# Fitting a helical minibinder to ParM

The binder covered a largely helical surface on the chromosome segregation protein ParM from Pectobacteriaceae, where a patch of nonpolar side chains was bordered by lysines and arginines. This 64-residue minibinder lay against it with two helices joined by a loop.

Target sequence: MRISKNQRNVLFLLYAIEQKKGHQHFVTATALFSMISRNRSTTLYTNHLRTSCHTLHKNGFFEQYRDEQLKLSYALTEQGRLAALTIYNETAKNPS

Starting binder sequence: EKEEKDLARFFKDQGKFLDAFEVVEEEQVSDPKSPSMQALQNAAGNFLDALEAELARRAAKAAQ

In the center, binder F17, F21, F47 and L48 covered a patch that included target L13, A16, I17 and M35. Around the rim, binder E22 and E25 formed salt bridges with target K21, and binder D49 paired with target R38.

All structures were computer models, and the binding effects were predicted from them, not measured. Each design added one edit to the running best, initially the starting binder.

## The first helix

Changing F to L at position 17 likely left complex formation unaffected, according to the prediction. The phenylalanine had touched target L13, I17 and M35, whereas leucine reached only L13. Binder F47 gained contact with target F12, while binder E25, M37 and Q41 lost some of theirs. A smaller nonpolar residue apparently sufficed, but F17 stayed.

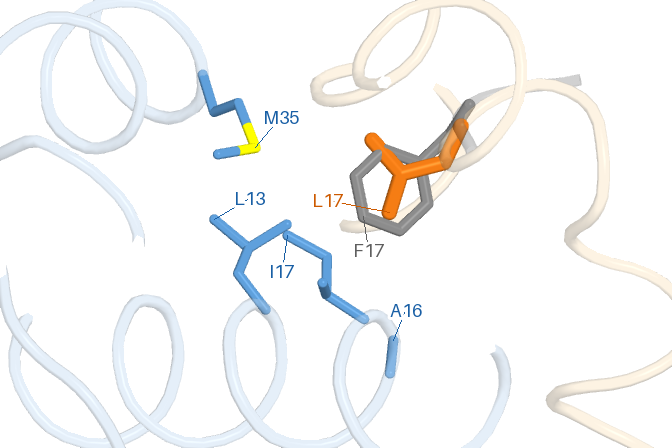
F to L at binder position 17 beside target L13, I17 and M35, with the old side chain gray, the new one orange and target residues blue. These views use one predicted model apiece and draw its polar contacts as dashes; some don't hold up in repeat predictions, and the text doesn't count them.

With E to Q at position 25, the modelled binder plausibly bound the target worse. Glutamine preserved the hydrogen bond to target H25 but lost the packing against it and the salt bridge to target K21. A new contact between binder F11 and target Q19 did not compensate. Since glutamine resembles glutamate in shape, the missing charge was the probable cause, and E25 was retained.

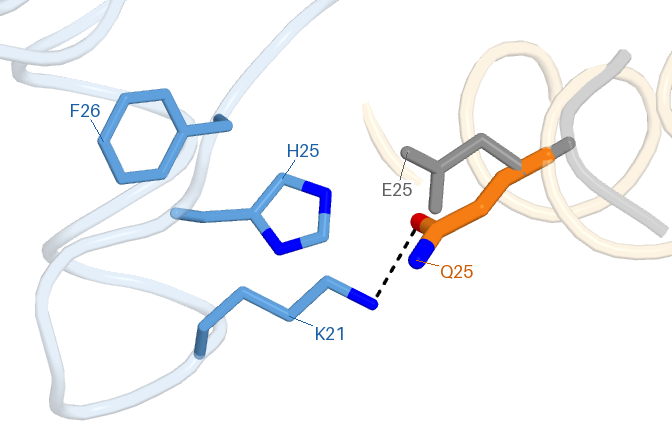
E to Q at binder position 25, with target K21, H25 and F26.

## The nonpolar patch and its border

On changing L to R at position 51, predicted binding went up sharply. Arginine maintained the leucine's contact with target F12, reached target T91 and formed a salt bridge with target E90, despite lying near the positive charge of target R8. Its long hydrocarbon stem and charged tip probably suited this boundary between nonpolar and polar surface.

The first helix's contacts shifted too, which may have contributed. Binder F10 met target F12, Y88 and T91, while binder E3 lost target N89 and binder L7 lost target Y15 and Y88. This design became the running best.

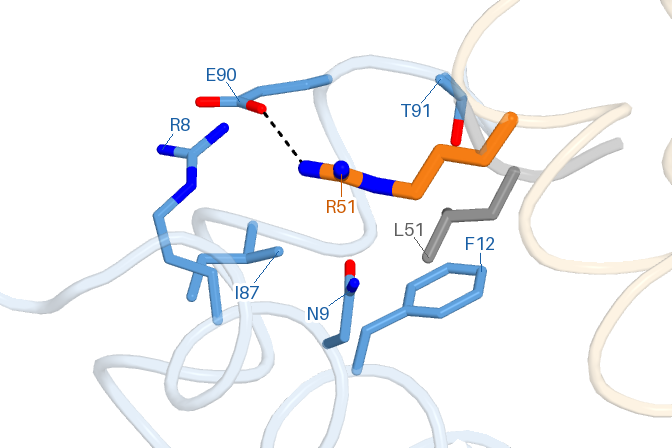
L to R at binder position 51, with target R8, F12, E90 and T91.

For L to Y at position 48, the computed affinity came out behind that of the running best. Tyrosine retained contact with target N9, F12 and L13 and added I36, and binder R51 gained a hydrogen bond to the backbone of target I87. However, binder F21 parted from target M35, and binder R58 no longer rested against target T91. The larger, polar-tipped ring may have disturbed the surrounding fit, and L48 stayed.

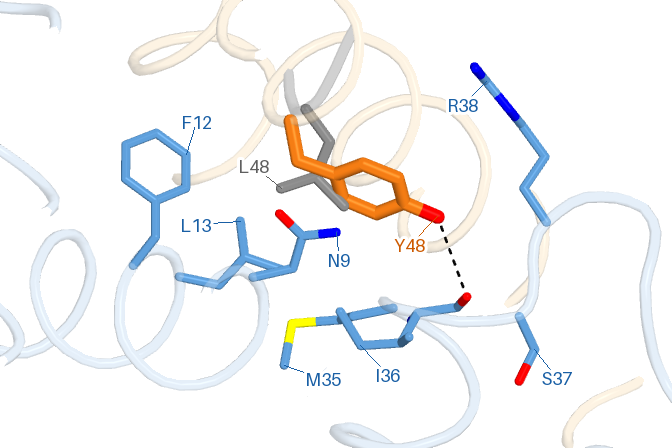
L to Y at binder position 48, with target N9, F12, L13 and I36.

Benchmarked against the running best, F to N at position 17 ranked far lower for predicted binding. Phenylalanine had covered target L13, I17 and M35, but the edited binder could not be placed reliably, so its contacts were unknown. Given that leucine had been tolerated, the likely problem was a short, polar amide facing a nonpolar patch. The edit was dropped.

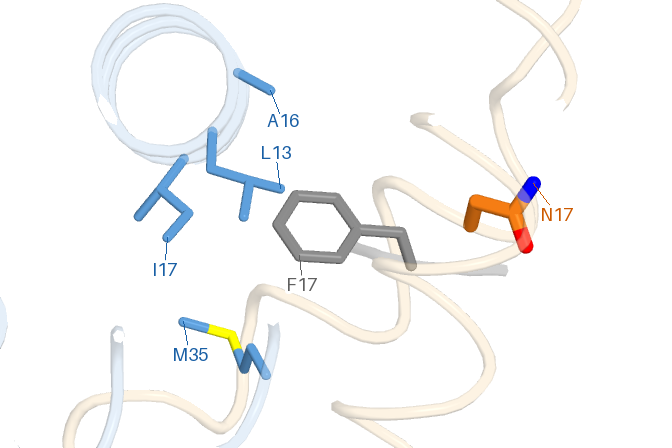
F to N at binder position 17, with target L13, A16, I17 and M35.

## The loop and the end of the second helix

Changing S to D at position 30 seemed not to matter for predicted binding. This loop serine had only grazed target T30 and K71, while aspartate lay against both and hydrogen-bonded to T30. Polar groups give up bonds to water when they pair, which may have cancelled the benefit. Serine stayed.

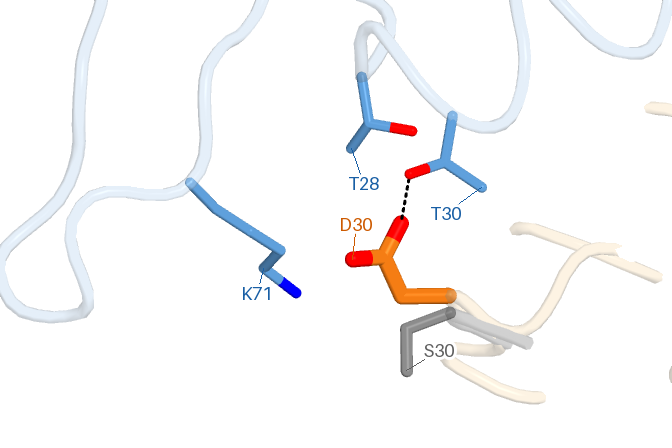
S to D at binder position 30, with target T28, T30 and K71.

Changing E to V at position 54 likely favored complex formation in the model. Both side chains touched target T91, and the only new contact was a distant hydrogen bond from binder N42 to target R38. The local contacts did not explain the gain, although removing a negative charge in the vicinity of target E90 might have helped. V54 joined R51 in the running best.

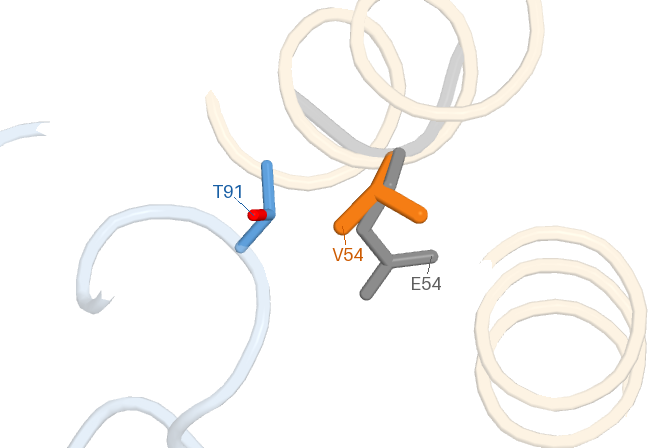
E to V at binder position 54, with target T91.

With S to D at position 30, now alongside V54, the binder was predicted to bind about the same. Where serine had made only glancing contact, aspartate hydrogen-bonded to target T28 and T30 and formed a salt bridge with target K71. Even this richer network apparently did no more than repay the cost of shedding water, and the edit was left out.

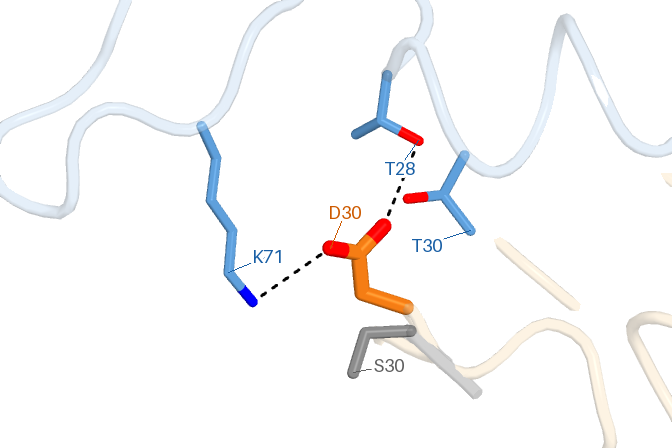
S to D at binder position 30, shown beside target T28, T30 and K71.

After R to I at position 58, predicted binding stayed put. Arginine had hydrogen-bonded to the backbone of target E90, T91 and K93 and leaned on T91 and P95, whereas isoleucine merely brushed E90. The arginine's contacts may have been worth little because holding a long, flexible side chain still has a cost. R58 remained.

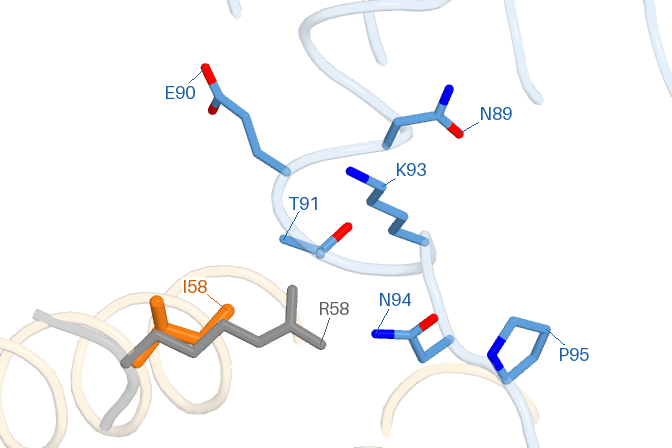
R to I at binder position 58, with target E90, T91, K93 and P95.

## The first helix and the amino terminus

For F to D at position 17, the expected affinity came out far behind that of the running best. No dependable bound arrangement emerged to compare with the ring's contacts at target L13, I17 and M35. Burying a charge without a partner is costly, and together with the leucine and asparagine results, this suggested that the position needed a nonpolar side chain. F17 was kept.

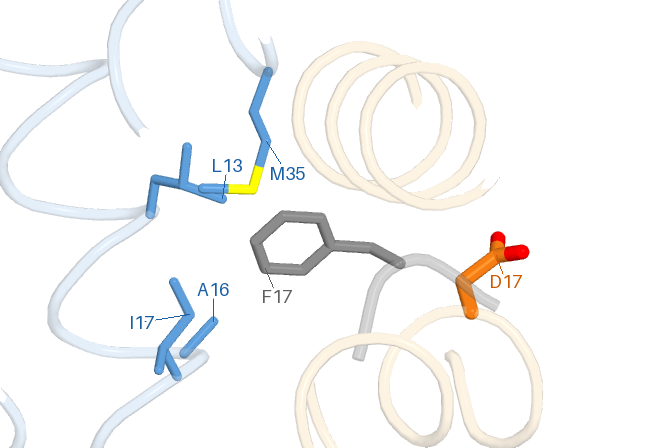
F to D at binder position 17, with target L13, A16, I17 and M35.

Set against the running best, F to L at position 21 ranked about equally for predicted binding. Leucine held on to target I17 and M35 but gave up the ring's contacts with target H25 and V27. Covering the central patch was perhaps the more important part of this residue's role. The edit was not adopted.

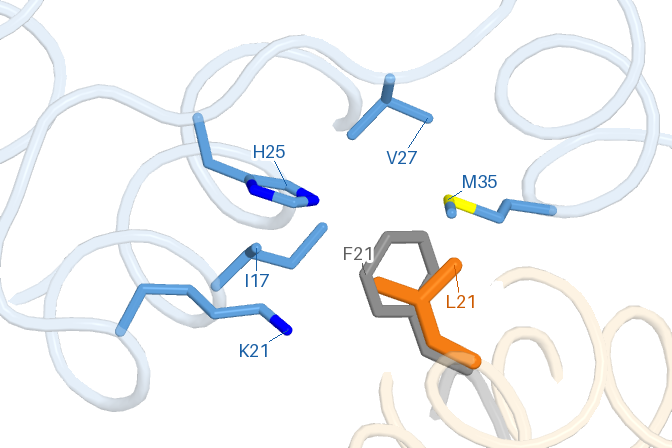
F to L at binder position 21, with target I17, H25, V27 and M35.

Changing E to S at position 1 seemed to help predicted binding. Neither residue made lasting contact with the target from the binder's amino terminus, so the contacts offered no explanation. S1 was carried forward with R51 and V54.

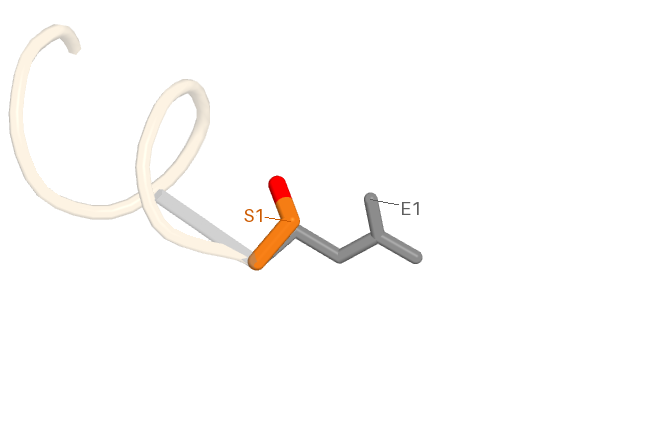
E to S at binder position 1, with no target residue near enough to be drawn.

## Along the second helix

Changing Q to E at position 41 likely left modelled complex formation unaffected. Both residues lay against target S34, S37 and R38, and a hydrogen bond moved from the backbone of target S34 to that of R38. The added charge formed no salt bridge with the nearby arginine, which may be why it brought no gain. Q41 stayed.

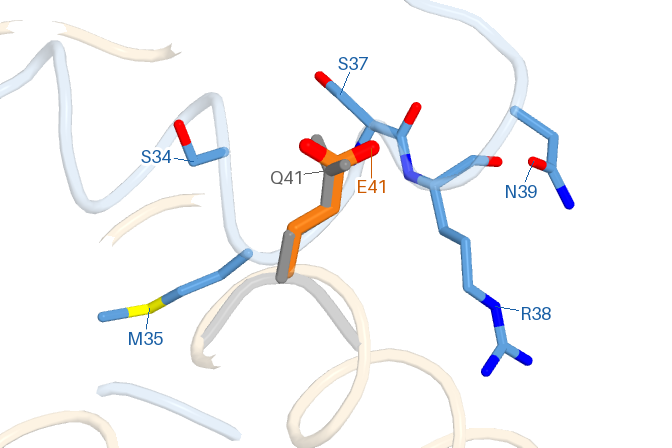
Q to E at binder position 41, with target S34, S37 and R38.

With M to W at position 37, the modelled binder plausibly bound the target about as well as before. Tryptophan kept the methionine's contacts with target A31 and S34 and added T30. Meanwhile, binder F21, P32 and Q41 lost contact with target M35, T30 and S37, respectively. The bulky ring appeared to trade one set of contacts for another, and M37 remained.

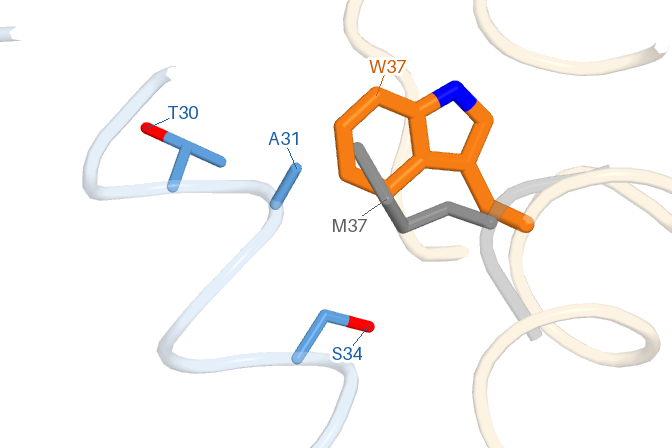
M to W at binder position 37, with target T30, A31 and S34.

After R to E at position 58, computed binding held steady. Glutamate made no persistent contact, forfeiting the arginine's hydrogen bonds to the backbone of target E90, T91 and K93. Tolerance of both isoleucine and a reversed charge suggested that this position contributed little. The running best was unchanged.

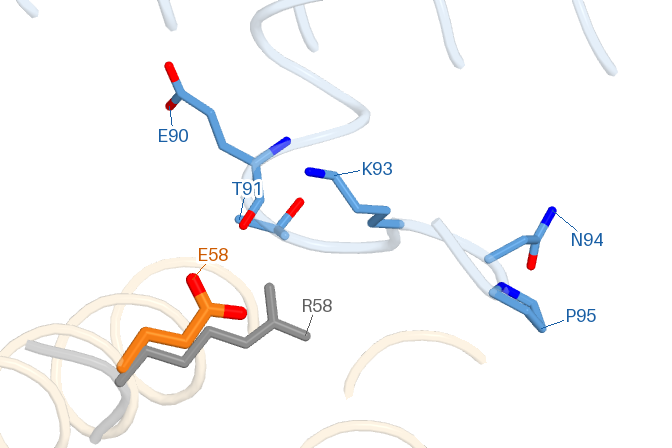
R to E at binder position 58, with target E90, T91, K93 and P95.

For N to Y at position 42, the predicted affinity came out even with the running best. Asparagine had made backbone and side-chain hydrogen bonds with target R38, which tyrosine scarcely reached. Binder N46 and D49 also engaged that arginine, perhaps making the lost bonds dispensable. N42 was retained.

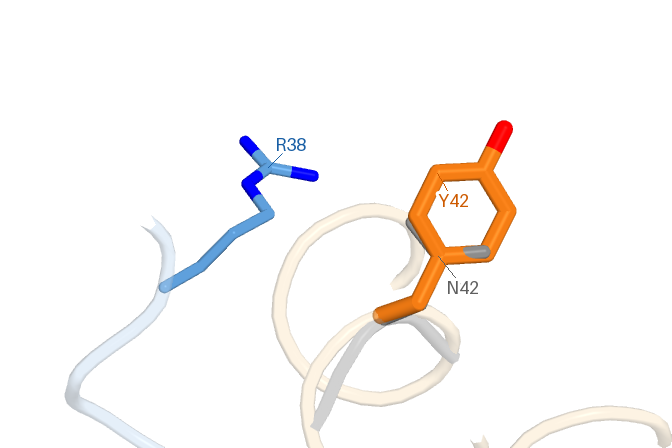
N to Y at binder position 42, with target R38.

Benchmarked against the running best, G to A at position 45 ranked about equally for computed binding. Alanine rested against target R38 in place of the glycine's backbone hydrogen bond. Binder N42 also lost its bonds to that arginine, and binder Q41 lost contact with target S37. Alanine's greater preference for helices may have offset these losses, but G45 stayed.

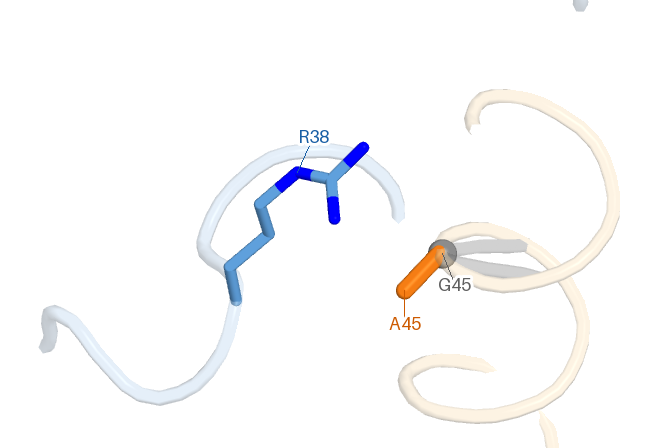
G to A at binder position 45, with target R38.

## The whole interface

The best design overall combined E to S at position 1, L to R at position 51 and E to V at position 54. It ranked far above the starting binder for predicted binding, and its interface was modelled with confidence.

Final binder sequence: SKEEKDLARFFKDQGKFLDAFEVVEEEQVSDPKSPSMQALQNAAGNFLDAREAVLARRAAKAAQ

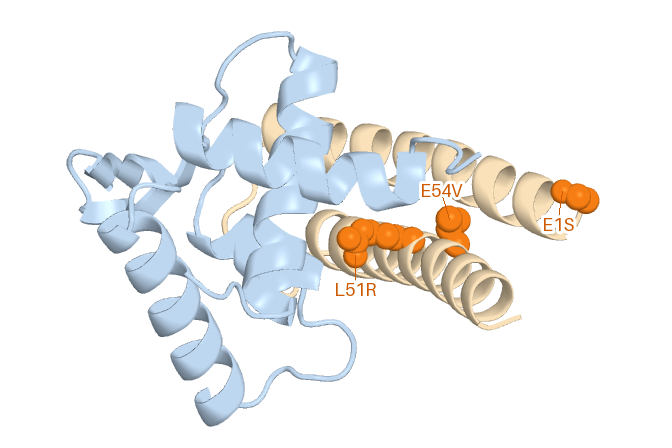
The final complex, with the target pale blue, the binder pale orange and the side chains that differ from the start as orange spheres.

The predictions favored a binder with a nonpolar center and well-placed charges at its rim. Binder positions 17 and 21, over the patch formed by target L13, I17 and M35, each accepted phenylalanine or leucine, while position 48 did better with leucine than tyrosine. At the rim, they favored glutamate at binder position 25 opposite target K21 and, most strongly, arginine at position 51 spanning target F12 and E90. Valine at position 54 and serine at position 1 were preferred to glutamate, for less certain reasons.

Extra polar contacts from the binder's loop brought no predicted gain, and positions 37, 41, 42, 45 and 58 tolerated the edits tried. The changes to avoid, by these predictions, were a small polar or charged residue at binder position 17, loss of the negative charge at position 25 and a bulky tyrosine at position 48.